A minibinder against a DUF5808 domain-containing protein

The surface covered by this binder belongs to a DUF5808 domain-containing protein from Actinomycetota. It runs along a helix that begins rich in arginine and then turns nonpolar, and extends onto loops bearing aromatic side chains.

Target sequence: MAAQERRRRRVARFWRALVLALVAASVIQELRKDPADREWHDSLFGVVPYDFRRPTAARFRAAVWSPDDPRLLTPRAYGVGWTLNFGRLVRLVTRPD

Starting binder, a helical design of 83 residues: HFLIHFAYYLHISIPIMAEIIEYKKKKIEEKYREYKRRVEEGGPPEEIEELLEDIIDDEEDLYLDILTLLLLLIMYEIVLENQ

The two are predicted to dock like this:
């Protein structure tokens, strides 16, 4: 019982550490750019998206509800990584064609 | 409007996070004092080892909390520069 709880805490710390490292890397990547080129949204290694622009309801809605977007995983409206596009998921489940 | 509310949220959250970190630090110190007491009294070795491992886990979680606070401060500065 105690050993399983410690394993869960180590796994949680690993994921926390990974997220913090990705955020730090994203901030460093933007700071290495010329100030005129800093848009505060880009991708790490061309793969992991990040977006630190002002959060807006429109961006949040677009990330989690875009039924016409073919992507099931969309860039997060704020932060690093992806979120699930529930609009596309629901459309795929409820539309036979 | 949204930027002002976001900056306000960060402004309030940072002192709260700092207080939580200080509270956790004091709790870790209490656990460490209890650990030393049990070692001096010669208590059950398995219970003493579990307490030490719990303290180490708490310290590692606290370091991540401190790193989280540092990132919040960086994000706050970014928001202020974009006003």
């Amino acid at each position: 019982m105690a050993a399983q709880e410690r394993r869960r805490r180590r796994v949680a710390r690993f994921w926390r550490a990974l997220v913090l490292a990705l955020v730090a890397a994203s901030v460093i990547q933007e700071l290495r750019k010329d100030p005129a080129d800093r848009e505060w949204h880009d991708s790490l290694f061309g793969v992991v998206p990040y977006d630190f622009r002002r959060p807006t309801a429109a961006r949040f809605r677009a990330a989690v509800w875009s039924p016409d977007d073919p992507r099931l995983l969309t860039p997060r409206a704020y932060g690093v990584g992806w979120t699930l596009n529930f609009g596309r998921l629901v459309r795929l489940v409820t539309r036979p064609d | 409007h949204f930027l002002i509310h976001f900056a306000y949220y960060l402004h309030i959250s940072i002192p709260i996070m700092a207080e939580i970190i200080e509270y956790k630090k004091k709790k870790i110190e209490e656990k460490y004092r209890e650990y030393k007491r049990r070692v001096e009294e010669g208590g059950p070795p398995e219970e003493i080892e579990e307490l030490l491992e719990d303290i180490i886990d708490d310290e590692e979680d606290l370091y991540l909390d401190i790193l989280t606070l540092l990132l919040l401060l960086i994000m706050y500065e970014i928001v202020l520069e974009n006003q």

Nothing was measured in the laboratory; all structures and outcomes were computed predictions.

The first step combined E50W, E60Y and D61Y. Binder Glu50 had hydrogen-bonded to target Arg6, while Glu60 formed a salt bridge with target Arg13, and Asp61 with both Arg9 and Arg13. The predicted effect on binding was strongly unfavorable. The variant could not be placed reliably, probably because neutral rings were poor substitutes for acids facing arginines.

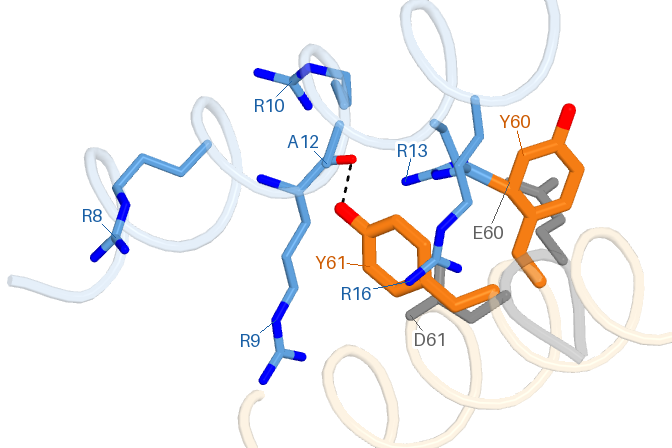
D61Y and E60Y near target Arg9 and Arg13, with old side chains gray, new ones orange and target residues blue. The close-ups each come from a single predicted structure, whose polar contacts are dashed; only those that persist from model to model count as bonds in the text.

D57T replaced an aspartate that paired with target Arg6 and Arg13 and lay against Arg9. Predicted binding went down. No dependable pose emerged; threonine, being uncharged, presumably could not hold the arginines as aspartate had.

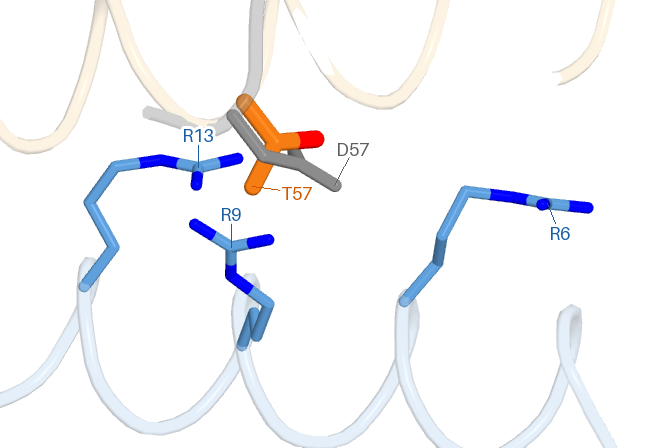
D57T among target Arg6, Arg9 and Arg13.

E60K and L64D changed the glutamate paired with target Arg13 and a leucine resting on target Arg13, Arg16 and Ala17. The pair was flagged as probably binding far more loosely than the current lead, still the starting design. Its placement was uncertain. Lysine may have repelled the arginines, and aspartate may have forfeited nonpolar packing.

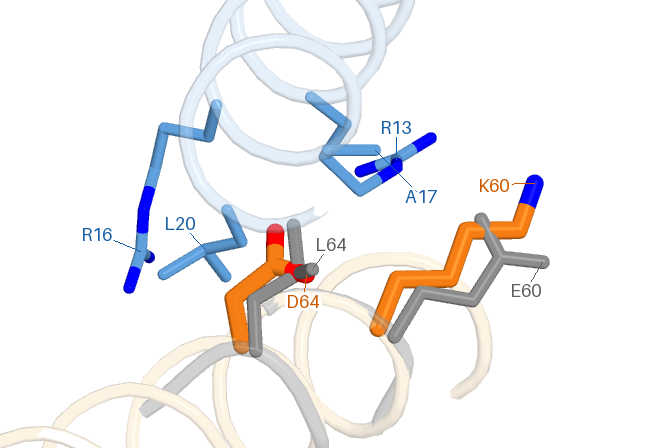
L64D and E60K overlaid on the earlier pose, near target Arg13, Arg16 and Ala17.

L64V altered that leucine alone. For this replacement, modelled binding was lower. No trustworthy contacts could be read, but nonpolar character was apparently not enough: the shorter, beta-branched valine has less reach and suits a helix less well.

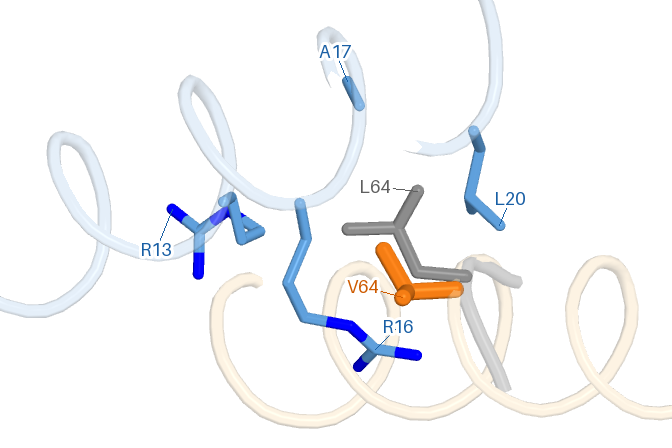
L64V overlaid on the earlier pose, near target Arg13, Arg16, Ala17 and Leu20.

E60D and L64E revisited the same two neighbors of target Arg13, alongside L80I at a position without steady contact. Computationally, this binder compared unfavorably with the current lead. Its pose was unresolved, and the result suggested that extra negative charge did not automatically suit this basic surface.

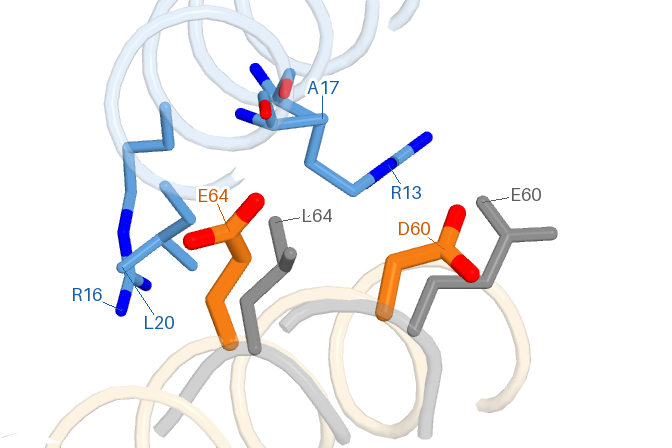
L64E and E60D overlaid on the earlier pose, near target Arg13 and Arg16.

L3Q, E60L and M75L changed two residues without steady partners and the glutamate paired with target Arg13. The computed verdict was favorable, and all three were kept. Binder Gln3 now lay against target Arg54, Leu60 against Arg13 and Leu75 against Phe52, although binder Asp61 lost its packing on Arg13. The new contacts plausibly outweighed the lost salt bridge, but no single replacement could be credited.

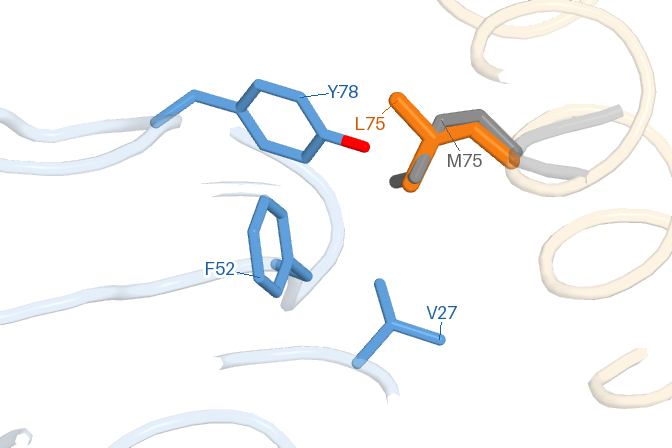
M75L near target Val27, Phe52 and Tyr78.

Next came Q3N, D58Q, L71Y and L75Q. The old residues had met, respectively, target Arg54, Arg9, the Leu20–Val23–Ala24 patch and Phe52. Expected binding fell sharply, leaving no credible pose. Polar groups on nonpolar patches and the loss of a salt bridge could each have contributed.

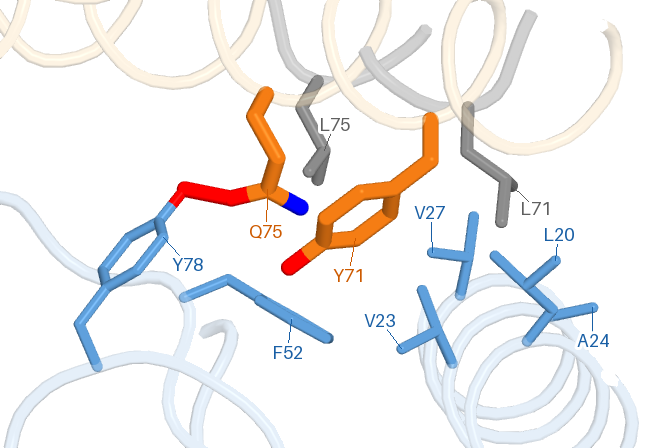
L71Y and L75Q near target Leu20, Val23, Ala24 and Phe52.

F2M and Q3K replaced residues touching target Ala57 and Arg54, while D58N and D61E replaced two acids paired with target Arg9. The set was predicted to bind more loosely than the current lead. Binder Glu61 kept the salt bridges to target Arg9 and Arg13, but Met2 lost steady contact, and Lys3 and Asn58 only grazed their partners. Binder Glu53 and Asp57 also gave up contacts, so several small losses probably accumulated.

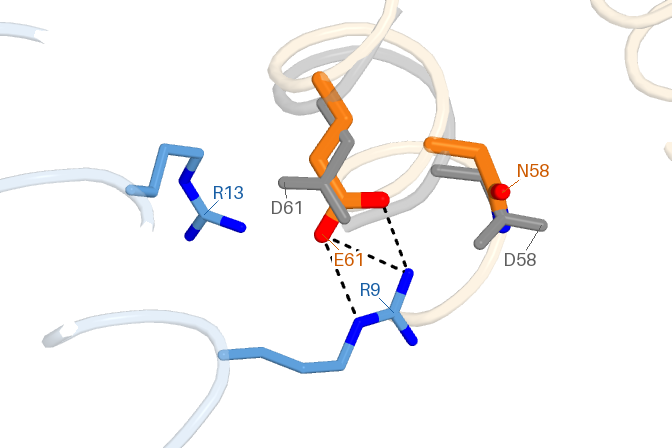
D61E and D58N beside target Arg9 and Arg13.

Q3L, D58N, D65L and L71F altered the contact with target Arg54, salt bridges to Arg9 and Arg16, and packing on the Leu20 patch. For this combination, predicted binding was much lower. The complex could not be modelled with confidence. Removing two acids was a likely cause, though phenylalanine may also have crowded the patch.

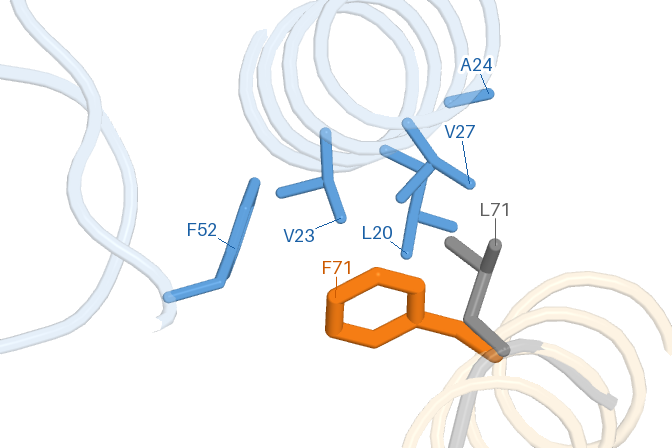
L71F overlaid on the earlier pose, near target Leu20, Val23 and Ala24.

R38L changed a residue without steady contact, and L60A shortened the leucine on target Arg13. Computationally, the variant bound comparably to the current lead, and it was not kept. Alanine still touched Arg13, and binder Gln83 gained contact with target Arg54. Binder position 60 seemed to need little bulk.

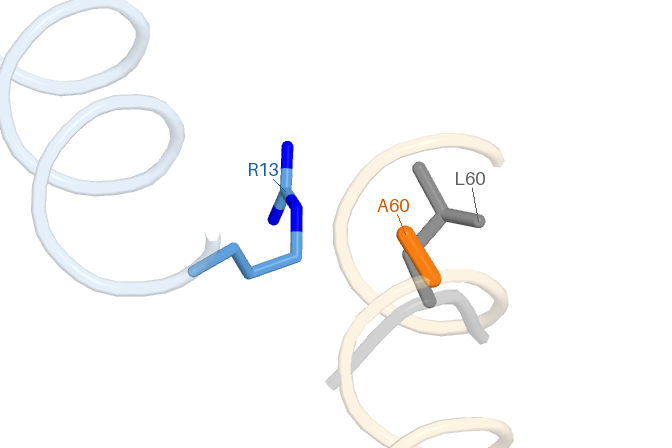
L60A beside target Arg13.

D57H, L60Q and L64Q replaced three residues gathered around target Arg13, and I74T replaced one that brushed target Val27. The predicted effect was neutral, and the current lead stayed. Yet the binder sat differently, with none of the four new residues in steady contact. The contacts did not explain the tie, which said little about tolerance in the original arrangement.

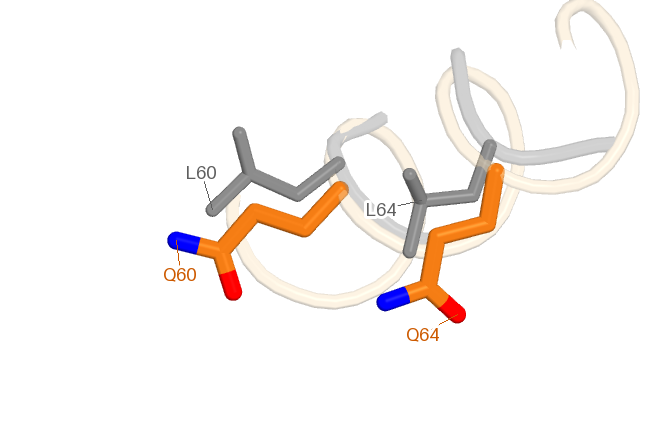
L64Q and L60Q, with the old binder overlaid on the new pose.

V79F enlarged a valine that had no steady partner. Modelled binding went up, and the replacement was retained. Binder Phe79 lay against target Arg54 and Pro55, with a backbone hydrogen bond to Arg54, while binder Phe2 gained contact with target Thr56. The ring probably reached a loop that valine could not, offering a flat face to arginine and proline.

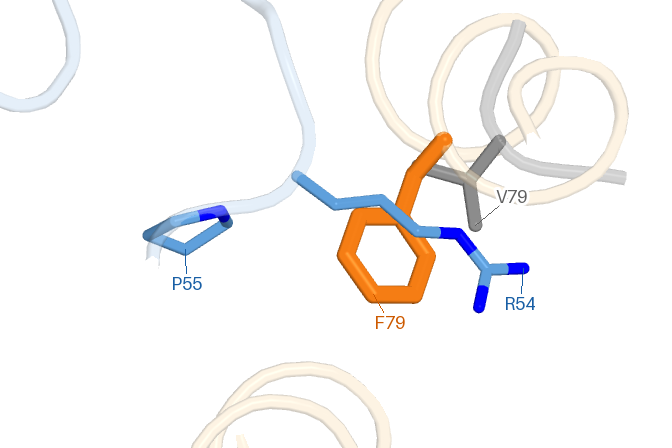
V79F beside target Arg54 and Pro55.

E53L and Q83A replaced a glutamate paired with target Arg6 and a glutamine that skimmed target Arg54. The variant was flagged as probably tighter and became the current lead. Binder Leu53 rested on Arg6, while Ala83 remained marginal. Leucine may have suited the arginine's hydrocarbon stem, although neither replacement was tried alone.

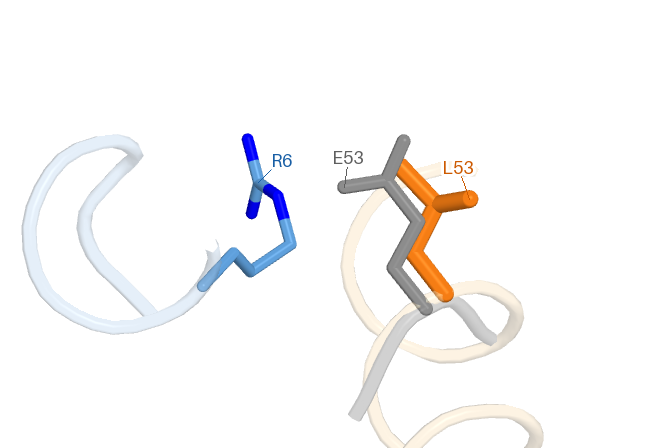
E53L beside target Arg6.

D57W, D65Y and F79Y changed the acids paired with target Arg13 and Arg16 and the ring on target Arg54 and Pro55. Here computed binding was far lower, with no reliable placement. As in the first step, exchanging central acids for bulky aromatics was a plausible cause, though the added hydroxyl at binder position 79 could not be judged separately.

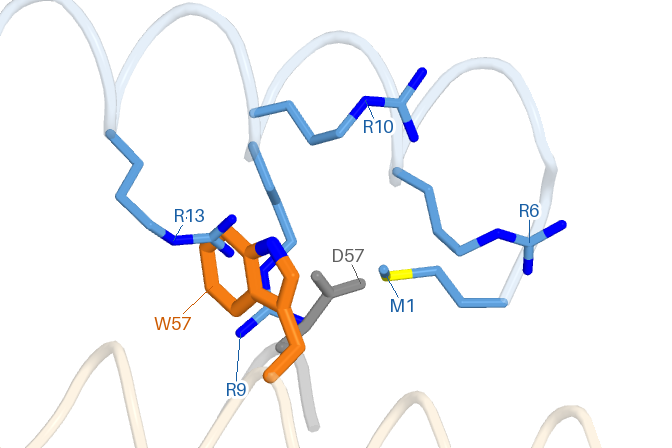
D57W overlaid on the earlier pose, near target Arg6, Arg9 and Arg13.

P15I replaced a proline in the binder's first helix that made no steady target contact. Computationally, the variant bound more favorably than the current lead and succeeded it. Isoleucine made no steady contact either, so the interface offered no explanation. Proline lacks the amide hydrogen used in helical hydrogen bonding, and its removal may have steadied the helix.

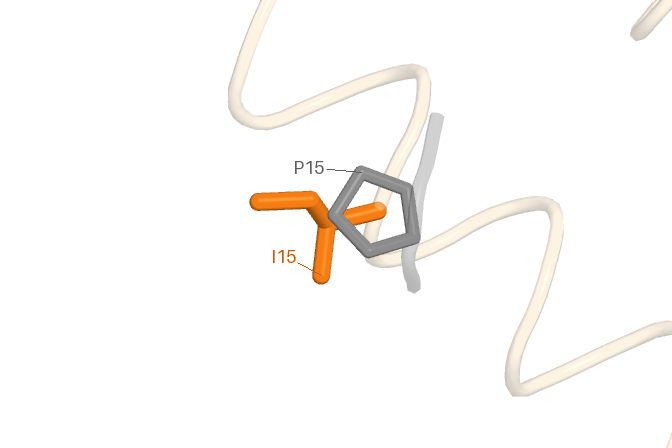
P15I, with no target residue near enough to draw.

E50D shortened an acid paired with target Arg6. Its effect on binding was predicted to be neutral, and it was not adopted. Aspartate preserved the salt bridge, suggesting that the flexible arginine accommodated either length.

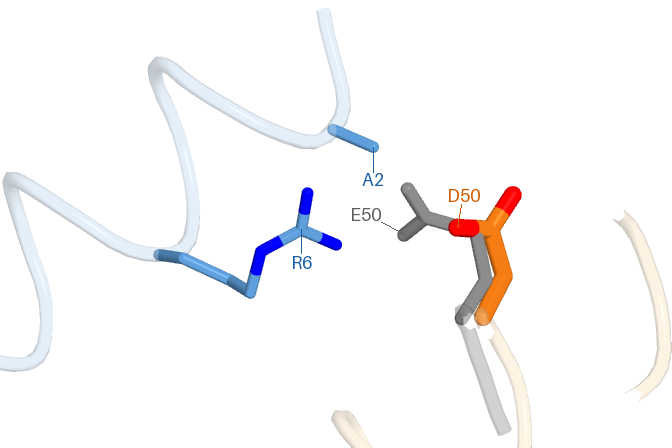
E50D near target Ala2 and Arg6.

L10M, H11F and M17Q changed first-helix residues lacking steady contacts, and L60A again trimmed the leucine on target Arg13. Predicted binding rose, and all four were kept. Binder Met10 brushed target Tyr78 and Gln17 brushed target Arg16; Phe11 found no steady partner, and Ala60 stayed on Arg13. Since L60A had earlier been part of a tie, the first-helix changes may have mattered, but such faint contacts explained little.

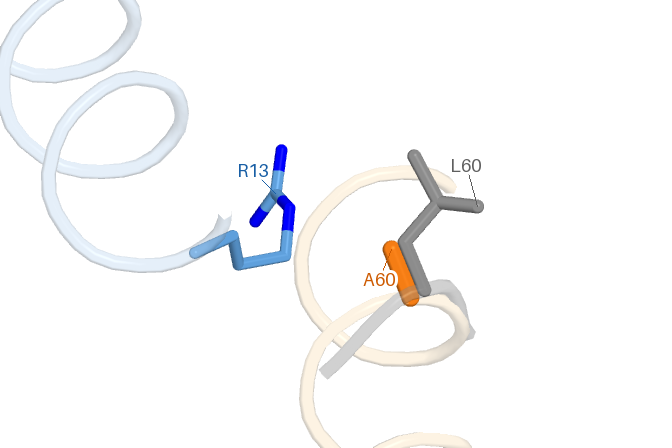
L60A next to target Arg13.

That step gave the best design, predicted to bind far better than the start, with a confidently modelled interface. It carried L3Q, L10M, H11F, P15I, M17Q, E53L, E60A, M75L, V79F and Q83A.

Final sequence: HFQIHFAYYMFISIIIQAEIIEYKKKKIEEKYREYKRRVEEGGPPEEIEELLLDIIDDEADLYLDILTLLLLLILYEIFLENA

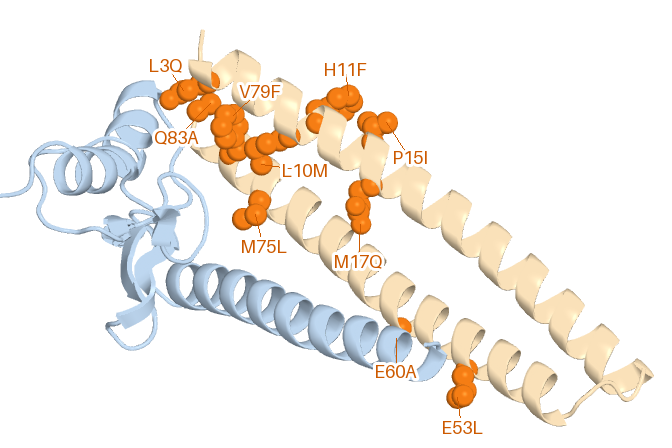
The final complex, with the target pale blue, the binder pale orange and side chains that differ from the start as orange spheres.

The predictions favored a binder that matched each region of the target in turn. Acids at binder positions 50, 54, 57, 58, 61 and 65 met target Arg6, Arg9, Arg13 and Arg16, and binder Thr68 added a hydrogen bond to Arg16. Nonpolar residues fitted between the acids: leucine at 53, leucine or alanine at 60, and leucine in preference to valine at 64. Farther along, binder Leu71, Leu75 and Ile78 covered the target's nonpolar helix surface, Phe52 and Trp40, while binder Phe2, Gln3, Phe6 and Phe79 engaged the region around target Arg54 and Pro55. The predictions disfavored proline at binder position 15, threonine at 57, and combinations that exchanged central acids for aromatics, put an acid at 64, or brought larger or more polar side chains to 71 and 75.